A binder to the cyclic nucleotide-binding protein from Chitinophagaceae has to reconcile two kinds of chemistry. The site is mostly helical, with exposed leucines and aromatic rings that invite a nonpolar partner, but basic side chains lie among them and polar strand residues border them. Covering the oily surface therefore risks stripping water from groups that need hydrogen bonds or a countercharge.

The target sequence is MEQALFRHFNQFISLSTEEFSTLIPYFHIRKLKKKTIFIREGAYANSIAFLITGSMRAYHISEGGIEQVTQLALENHWVSDLYAFLKGTPTTLTIETIEDTEFLEFYSHDMDRLYETMPKIERYFRILFQNAYVHTQQRLNAALSIPAATRYSQLIHTHPEIARRIPLHHIASYLGITPESLSRIRKKIMQ

The starting design, a helical minibinder of 65 residues, is VSEEELEDMLGREFDGDLADHLHALEKLLRMLHELARQGNPERAARILRRLAQRLQAAFARWMRR

Modelled complex:
């Protein structure tokens, strides 16, 4: 289980097995059944999850009671309200499992101690946060300039498991289109 | 959220850290999706393109620090 996190860290920093062993106590295994809330809107987002198996969505309730998916996370991805996690403020997001999910949980109150224990891990988190910014910027720019069919094709090309595993209406919400529009797009792409 | 409210909020986040900038960007994306869902994508695109350009410039300045 921790092997996936070790491999993930080593994509961005050089971390020995001995160094990683000092970090293991900070990461706690959890299991949640499908459709279970991990972090509820209005609560403090005191942790961040690294997914080992399963999937989660982060969503905001818009005017009119519509769920707007801001994040879709599958294996080997982090999910949380990153702003609330870092600032210690209540979240405006709800984070919920889509499938039965097993993940590693890291608590915000341990962050300063983690950085003191392993200063190079601070570089990892800086890279993680910068990549989150770049990814969100790319999503915004694509939504402003690229047709929805192309955005869906790019998403599924990079993550083909999303089409198989994630309900259509969550994918549509993540892309900022209606489920009906996505249904038509999928039909065209598949014949 | 109105364009004026977003501009006021972004003014504060321009002086913030990476988390503040990410938060502002996520708000812009949510606003784009909401306005597009309401069937006003052309208005949404004009407003949010301008704000996204301003935020991108602020992020570039932050990255140079």
């Amino acid at each position: 289980m921790e092997q996936a996190l070790f491999r993930h860290f080593n994509q961005f920093i050089s971390l020995s097995t001995e160094e990683f062993s000092t970090l293991i106590p900070y990461f706690h295994i959890r299991k949640l059944k499908k459709k279970t809330i991990f972090i509820r809107e209005g609560a403090y987002a005191n942790s961040i999850a690294f997914l080992i198996t399963g999937s989660m969505r982060a969503y905001h309730i818009s005017e009119g009671g519509i769920e707007q998916v801001t994040q879709l996370a599958l294996e080997n991805h982090w999910v949380s309200d990153l702003y609330a996690f870092l600032k210690g403020t209540p979240t405006t997001l709800t984070i919920e499992t889509i499938e039965d999910t097993e993940f590693l949980e890291f608590y915000s109150h341990d962050m300063d101690r983690l950085y003191e224990t392993m200063p190079k891990i601070e570089r990892y988190f800086r890279i993680l946060f910068q990549n989150a910014y770049v990814h969100t910027q790319q999503r915004l720019n694509a939504a402003l300039s690229i047709p929805a069919a192309t955005r869906y094709s790019q998403l599924i090309h990079t993550h083909p498991e999303i089409a198989r595993r994630i309900p259509l209406h969550h994918i549509a919400s993540y892309l900022g289109i209606t489920p009906e529009s996505l249904s038509r797009i999928r039909k065209k792409i598949m014949q | 959220v109105s364009e004026e409210e977003l501009e006021d909020m972004l003014g504060r986040e321009f002086d913030g850290d990476l988390a503040d900038h990410l938060h502002a960007l996520e708000k812009l994306l949510r606003m784009l999706h909401e306005l597009a869902r309401q069937g006003n994508p052309e208005r949404a695109a004009r407003i949010l393109r301008r704000l996204a350009q301003r935020l991108q410039a602020a992020f570039a300045r932050w990255m140079r620090r």

All structures and effects on binding described here come from computation, not experiment. At the start, the binder's second helix lays Leu18, Leu22, Leu25, Leu28, Leu29 and Leu32 along the target from Phe129 to Leu144, and its third helix lies alongside. Each candidate makes script-chosen substitutions in the best design so far.

The first candidate changes alanine 19 to tyrosine, leucine 29 to histidine, arginine 30 to serine and leucine 48 to tryptophan, and predicted affinity is far lower. No reliable bound structure emerges. Beforehand, binder Ala19 rests on target Leu86 and binder Leu29 on target Arg139 and Leu140, so added bulk at the former and polarity at the latter are plausible costs.

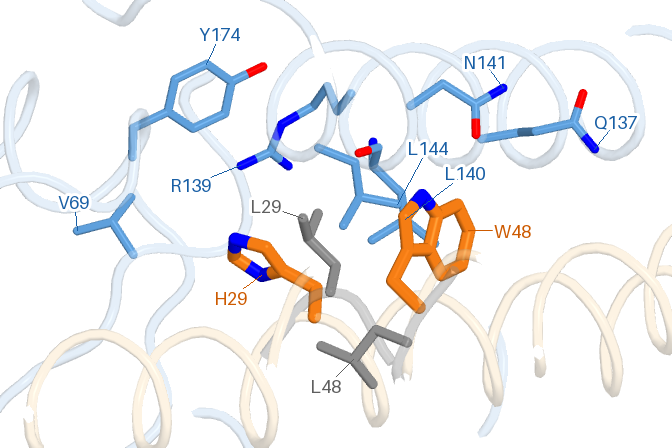
Binder leucine 29 to histidine and leucine 48 to tryptophan are laid onto the earlier pose near target Arg139, Leu140 and Leu144, with old side chains gray, new ones orange and target residues blue. These views use one predicted model apiece and draw its polar contacts as dashes; the discussion ignores those that don't recur across predictions.

Changing aspartate 17 to proline, leucine 22 to tryptophan, glutamate 26 to aspartate and histidine 33 to arginine is predicted to impair binding severely. The binder's placement becomes uncertain. Proline cannot keep the salt bridge from binder Asp17 to target Lys87, and tryptophan may overfill leucine's space among target Leu82, Ala132 and Thr136.

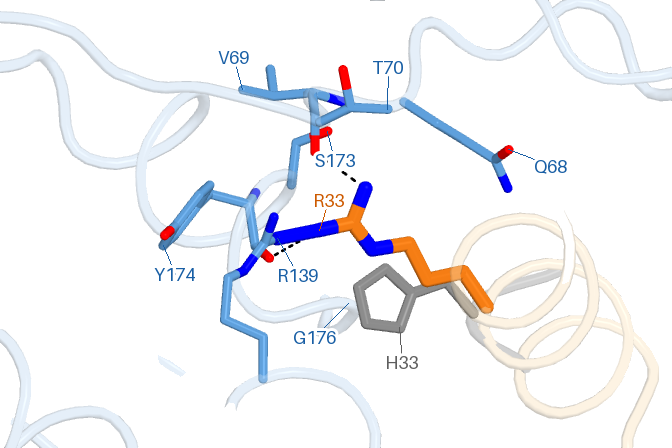
Binder histidine 33 to arginine is shown with target Gln68, Tyr174 and Gly176.

With leucine 29 to glutamate, arginine 30 to serine, glutamate 34 to leucine and arginine 37 to methionine, the design is less likely to bind, by the model. Its new contacts are unresolved, but a carboxylate would be a poor neighbour for target Leu140, and leucine cannot replace the hydrogen bond from binder Glu34 to target Gln68.

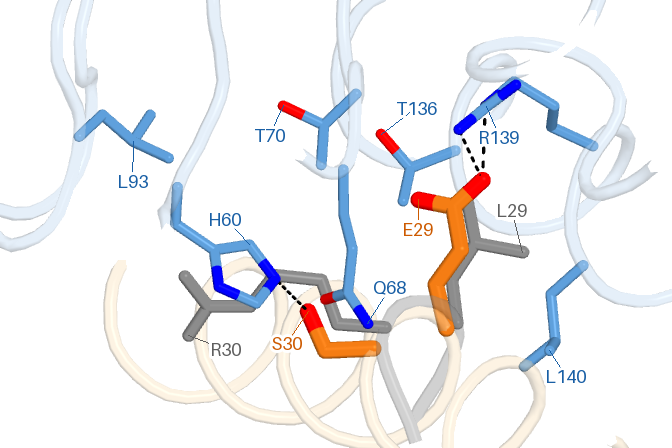
Binder arginine 30 to serine and leucine 29 to glutamate appear with target His60, Thr70, Arg139 and Leu140.

Histidine 21 to tyrosine, leucine 22 to glutamine, leucine 32 to arginine and arginine 37 to tryptophan leave predicted affinity about the same, and are not retained. Binder Gln22 trades nonpolar packing for hydrogen bonds to target Thr136 and the Tyr133 backbone, while binder Trp37 settles against target Ile66 and Thr178. Binder Arg32 hydrogen-bonds to the target's Ala143 backbone but approaches the positive charge of its Arg151. Gains and costs may cancel.

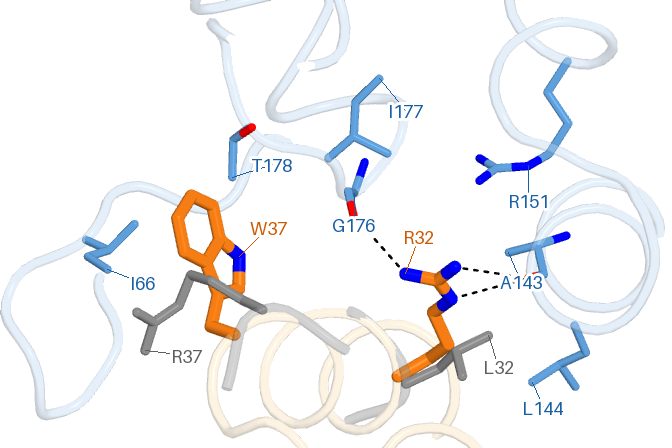
Binder leucine 32 to arginine and arginine 37 to tryptophan are drawn with target Ile66, Ala143, Arg151 and Thr178.

Predicted affinity is lower for leucine 25 to phenylalanine, glutamate 26 to alanine, leucine 32 to isoleucine and phenylalanine 59 to glutamate. The complex cannot be modelled with confidence. Binder Leu25 and Phe59 both originally touch target Tyr133, whose ring may now be crowded by one replacement and faced with a charge by the other.

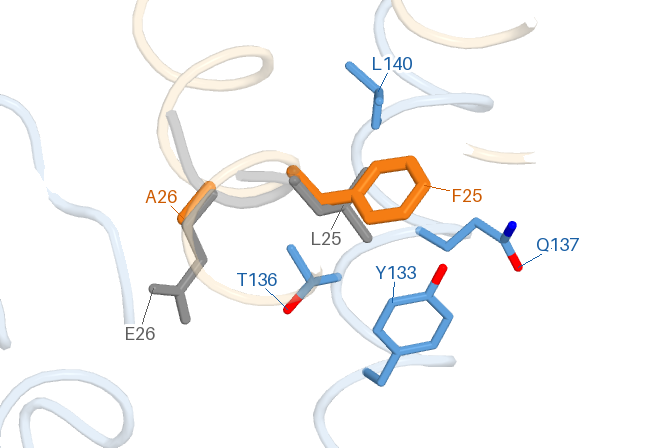
Binder leucine 25 to phenylalanine and glutamate 26 to alanine are shown with target Tyr133, Thr136 and Gln137.

Arginine 30 to aspartate, alanine 44 to lysine, glutamine 56 to histidine and phenylalanine 59 to tyrosine are together predicted to improve binding, and all are carried forward. Where binder Arg30 leans on target His60 and Thr70, the shorter aspartate hydrogen-bonds to that histidine, and its backbone bonds to target Gln68. Binder His56 and Tyr59 keep their predecessors' partners, target Gln137 and Tyr133, and binder Lys44 makes no lasting contact. Binder His33 and Arg49 also gain packing against target Leu175 and Leu144, respectively. Better polar pairing with the strands is a likely contributor, though it is not tested alone.

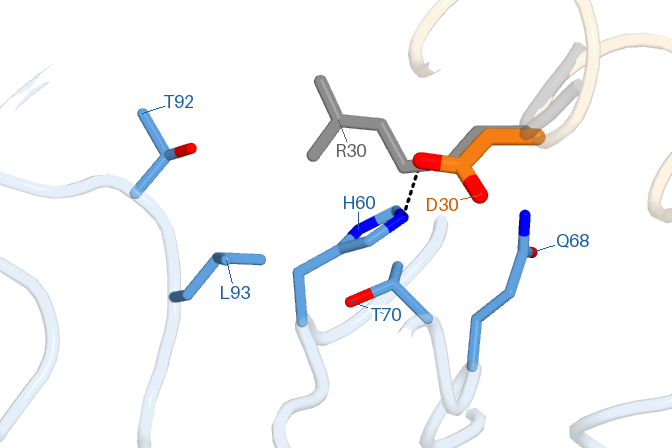
Binder arginine 30 to aspartate appears with target His60, Gln68 and Thr70.

The next candidate changes leucine 25 to alanine, leucine 29 to isoleucine, histidine 33 to phenylalanine and alanine 36 to lysine; predicted affinity is higher, and it becomes the best design so far. Binder Phe33 keeps histidine's contacts with target Leu175 and Gly176 and adds Gln68 and Ala143, suggesting that a larger, nonpolar ring fills this space better. Binder Lys36 reaches the target's Ala143 backbone with a hydrogen bond, despite nearby Arg151. Binder Ile29 preserves leucine's partners, whereas Ala25 retains only target Thr136. Elsewhere, packing by binder Ala19 and Leu22 firms up, and binder Leu32 loses touch with target Leu140. Credit belongs to the combination.

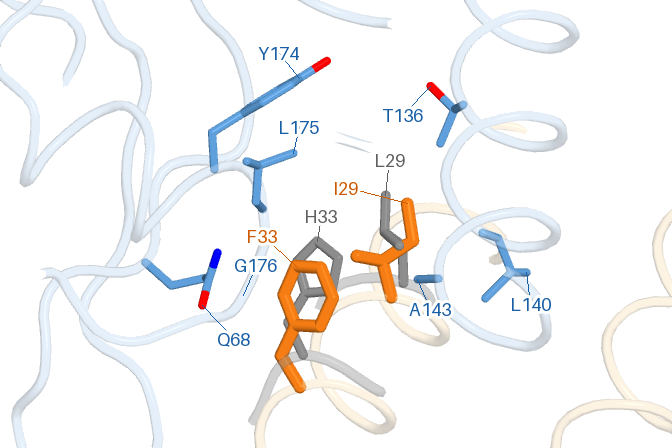
Binder histidine 33 to phenylalanine and leucine 29 to isoleucine are drawn with target Gln68, Leu140, Ala143 and Leu175.

Aspartate 20 to leucine, histidine 23 to methionine, phenylalanine 33 to tyrosine and histidine 56 to leucine make binding much less likely, by the model. No dependable arrangement is found. Leucine forfeits the salt bridge between binder Asp20 and target Lys87, and tyrosine's hydroxyl may lack room or a partner near target Leu175.

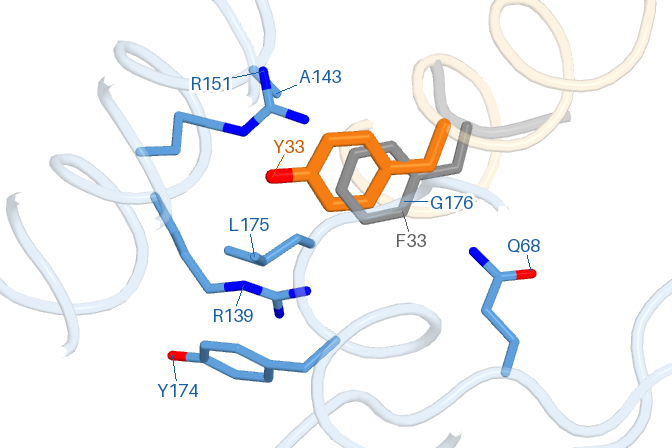
Binder phenylalanine 33 to tyrosine is shown with target Gln68, Ala143, Leu175 and Gly176.

For leucine 22 to isoleucine, lysine 36 to valine, arginine 37 to glutamine and leucine 55 to alanine, predicted affinity is much lower. Binder Ile22 touches target Tyr133 instead of Leu82, Ala132 and Thr136, suggesting that branching matters even at equal size. The hydrogen bond of binder Lys36 disappears, as do those that binder Arg37 by now makes with target Ser62 and Gln68. Binder Ala55 scarcely reaches target Tyr133, against which leucine packs.

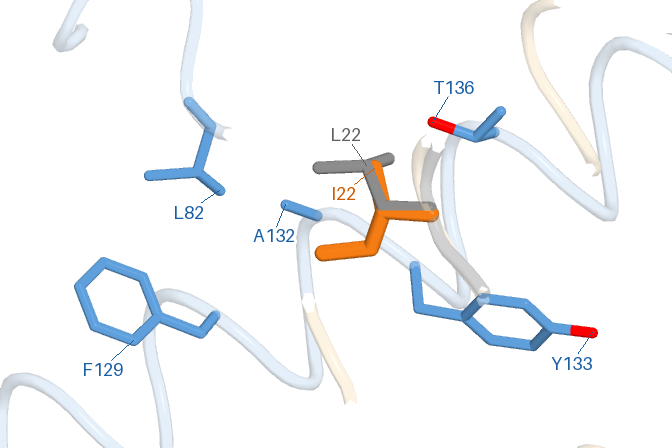
Binder leucine 22 to isoleucine appears with target Leu82, Ala132, Tyr133 and Thr136.

Combining alanine 19 to tyrosine, leucine 28 to tryptophan, glutamate 34 to arginine and arginine 37 to glutamine is predicted to impair binding greatly. Reversing the charge of binder Glu34 could in principle relieve repulsion from target Glu63, yet no trustworthy complex results. The large rings may not fit against target Leu86 and Leu140.

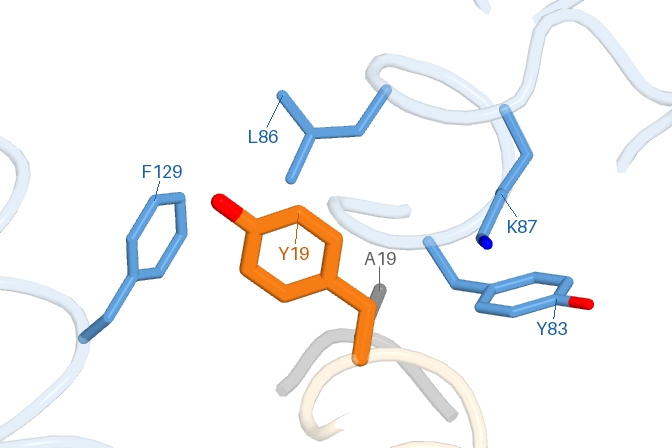
Binder alanine 19 to tyrosine is drawn with target Tyr83, Leu86 and Lys87.

With histidine 21 to phenylalanine and glutamate 26 to glutamine, the design is more likely to bind, by the model, and both substitutions are kept. Binder Glu26 only grazes target Thr136, whereas glutamine lies against target Thr70 and hydrogen-bonds to Arg139. A neutral amide may be easier to bury here than a carboxylate, even beside an arginine. Binder Phe21 offers target Tyr133 a less polar ring than histidine does, and binder Ala25 now touches that tyrosine too. Either substitution could carry the gain.

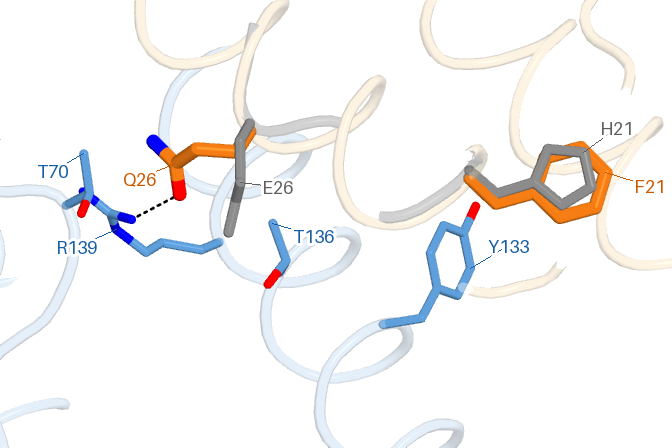
Binder glutamate 26 to glutamine and histidine 21 to phenylalanine are shown with target Thr70, Tyr133 and Arg139.

Glutamine 26 to aspartate, lysine 36 to arginine, arginine 49 to valine and alanine 52 to methionine give far lower predicted affinity. The short binder Asp26 loses target Thr70 and Arg139, binder Val49 loses arginine's hydrogen bond to the target's Leu144 backbone, and binder His56 leaves target Gln137. Binder Arg36 behaves like lysine. Extra packing of binder Met52 on target Leu144 apparently cannot offset the losses.

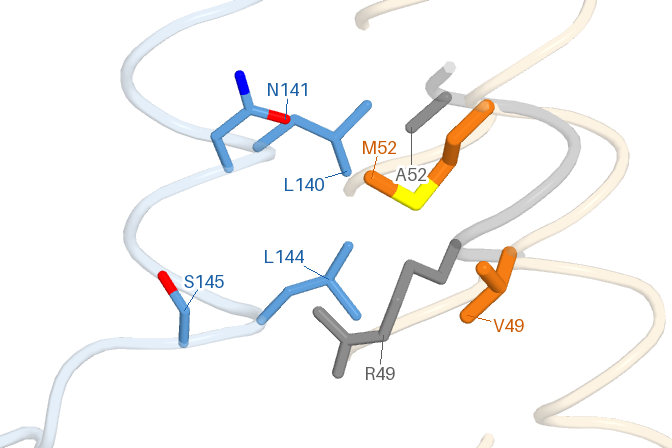
Binder alanine 52 to methionine and arginine 49 to valine appear with target Leu140 and Leu144.

A candidate bearing alanine 19 to glutamine, histidine 23 to leucine, phenylalanine 33 to leucine and histidine 56 to serine is much less likely to bind, by the model. Its bound geometry is uncertain, but it removes rings that rest on target Tyr83, Leu175 and Gln137, and the replacements may cover those surfaces poorly.

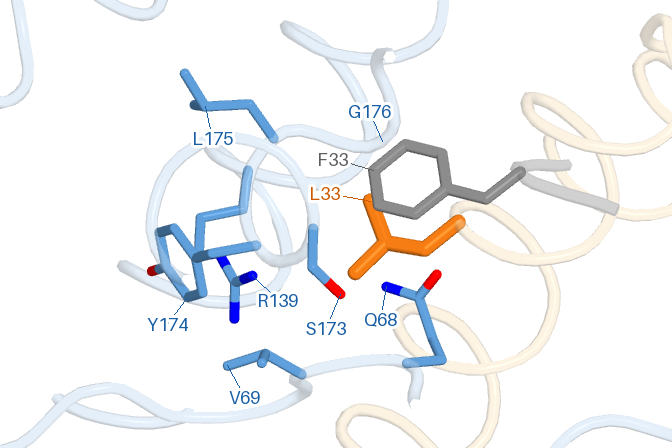
Binder phenylalanine 33 to leucine is drawn with target Gln68, Leu175 and Gly176.

Leucine 28 to tyrosine with arginine 37 to leucine is predicted to impair binding sharply. Binder Tyr28 still meets target Leu140, but binder Leu37 has no stable contact in place of arginine's hydrogen bonds to target Ser62 and Gln68. The bond from binder Asp30 to target His60 also goes. This points to a weakened hold on the strands, without clearing the tyrosine.

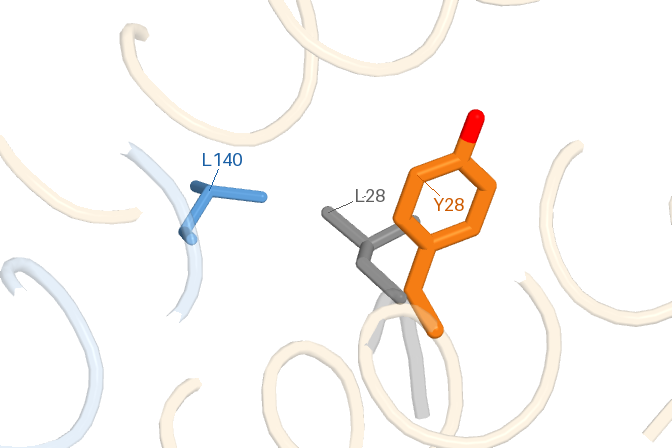
Binder leucine 28 to tyrosine is shown with target Leu140.

After aspartate 20 to glutamate, leucine 22 to isoleucine, leucine 48 to asparagine and leucine 55 to phenylalanine, predicted affinity is far lower. The model cannot place this binder securely. Isoleucine may again miss the space beside target Leu82, and glutamate's extra length may disturb the pairing with target Lys87.

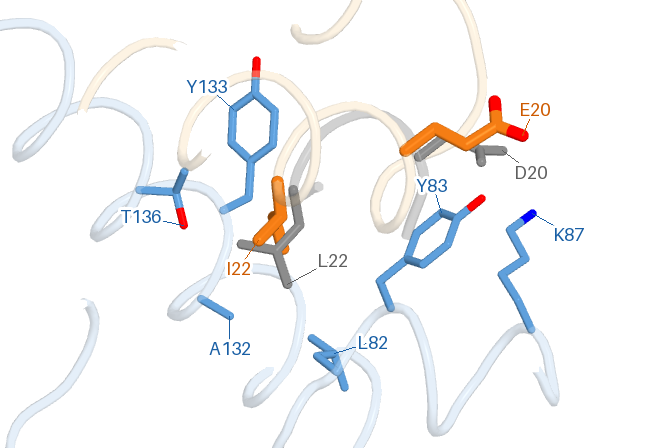
Binder leucine 22 to isoleucine and aspartate 20 to glutamate appear with target Leu82, Lys87 and Thr136.

Changing aspartate 17 to glutamate, leucine 22 to phenylalanine, leucine 28 to lysine and phenylalanine 33 to tyrosine makes binding far less likely, by the model. Without a reliable structure the cause stays open, although lysine would bring a charge to target Leu140 and phenylalanine could crowd target Ala132.

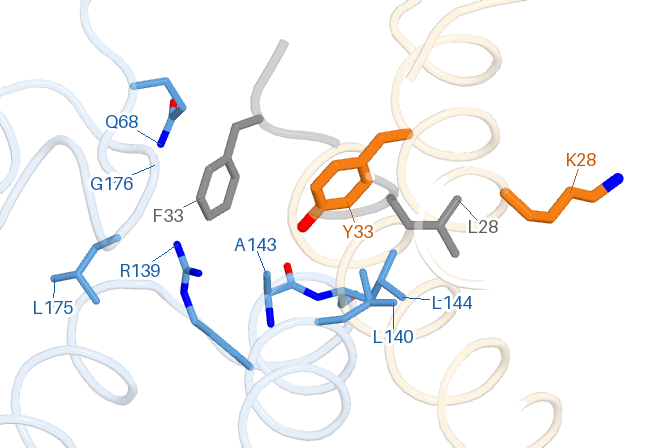
Binder phenylalanine 33 to tyrosine and leucine 28 to lysine are laid onto the earlier pose near target Gln68, Leu140 and Leu175.

Leucine 28 to valine, glutamate 34 to aspartate, leucine 48 to tyrosine and leucine 55 to methionine are predicted to impair binding heavily. No convincing complex forms in the model. Valine may fall short of target Leu140, but the earlier contacts do not explain so large a loss from mostly conservative substitutions.

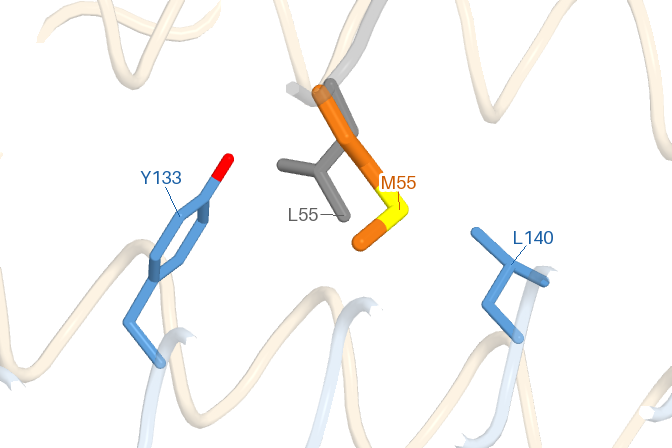
Binder leucine 55 to methionine is drawn with target Tyr133 and Leu140.

With alanine 19 to arginine and aspartate 20 to lysine, predicted affinity is much lower. The binder's position is again unresolved. A salt-bridge partner of target Lys87 gives way to adjacent positive charges, making repulsion plausible, perhaps with crowding at target Leu86.

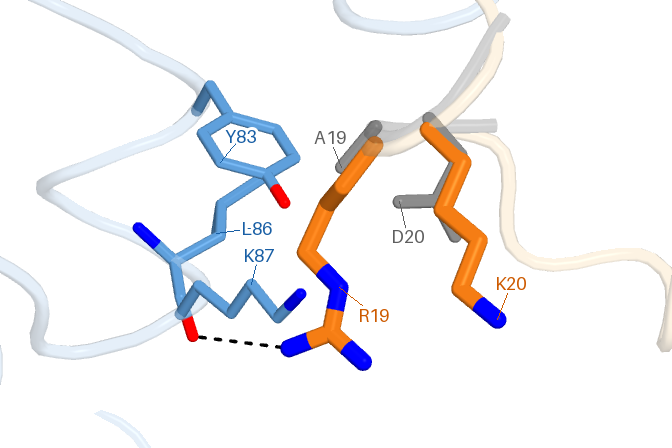
Binder alanine 19 to arginine and aspartate 20 to lysine are shown with target Tyr83, Leu86 and Lys87.

The best design overall carries Phe21, Ala25, Gln26, Ile29, Asp30, Phe33, Lys36, Lys44, His56 and Tyr59. Its interface is confidently modelled, and its predicted affinity is far higher than that of the starting design.

Its sequence is VSEEELEDMLGREFDGDLADFLHAAQKLIDMLFELKRQGNPERKARILRRLAQRLHAAYARWMRR

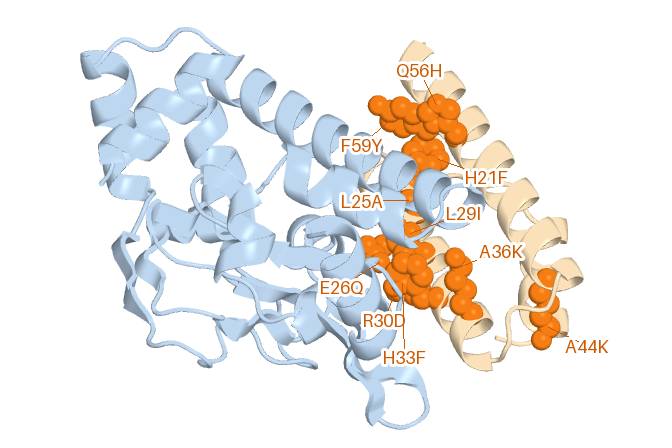
The whole final complex shows the target in pale blue and the binder in pale orange, with side chains that differ from the start as orange spheres.

The predictions favor a closely fitted nonpolar core with polar anchors at either end, although every substitution is judged in company with others. In the core, they favor binder Leu22 among target Leu82, Ala132 and Thr136; binder Leu18, Phe21, Ala25, Leu55 and Tyr59 around target Tyr133; aliphatic binder Leu28, Ile29 and Leu32 along target Leu140 to Leu144; and a plain phenyl ring at binder position 33, against target Leu175 and Gly176.

For anchors, they favor binder Asp17 and Asp20 opposite target Lys87, a neutral amide at binder position 26 for target Arg139, and binder Asp30 and Arg37 for target His60, Ser62 and Gln68. The long donors of binder Lys36 and Arg49 reach the target backbone at Ala143 and Leu144. The binder changes to avoid, judging from candidates with lower predicted affinity, are enlarging Ala19, replacing either aspartate near target Lys87, putting isoleucine or a ring at position 22, exchanging Leu28 or Phe33, making position 29 polar, and giving up the hydrogen bonds to the target's strands.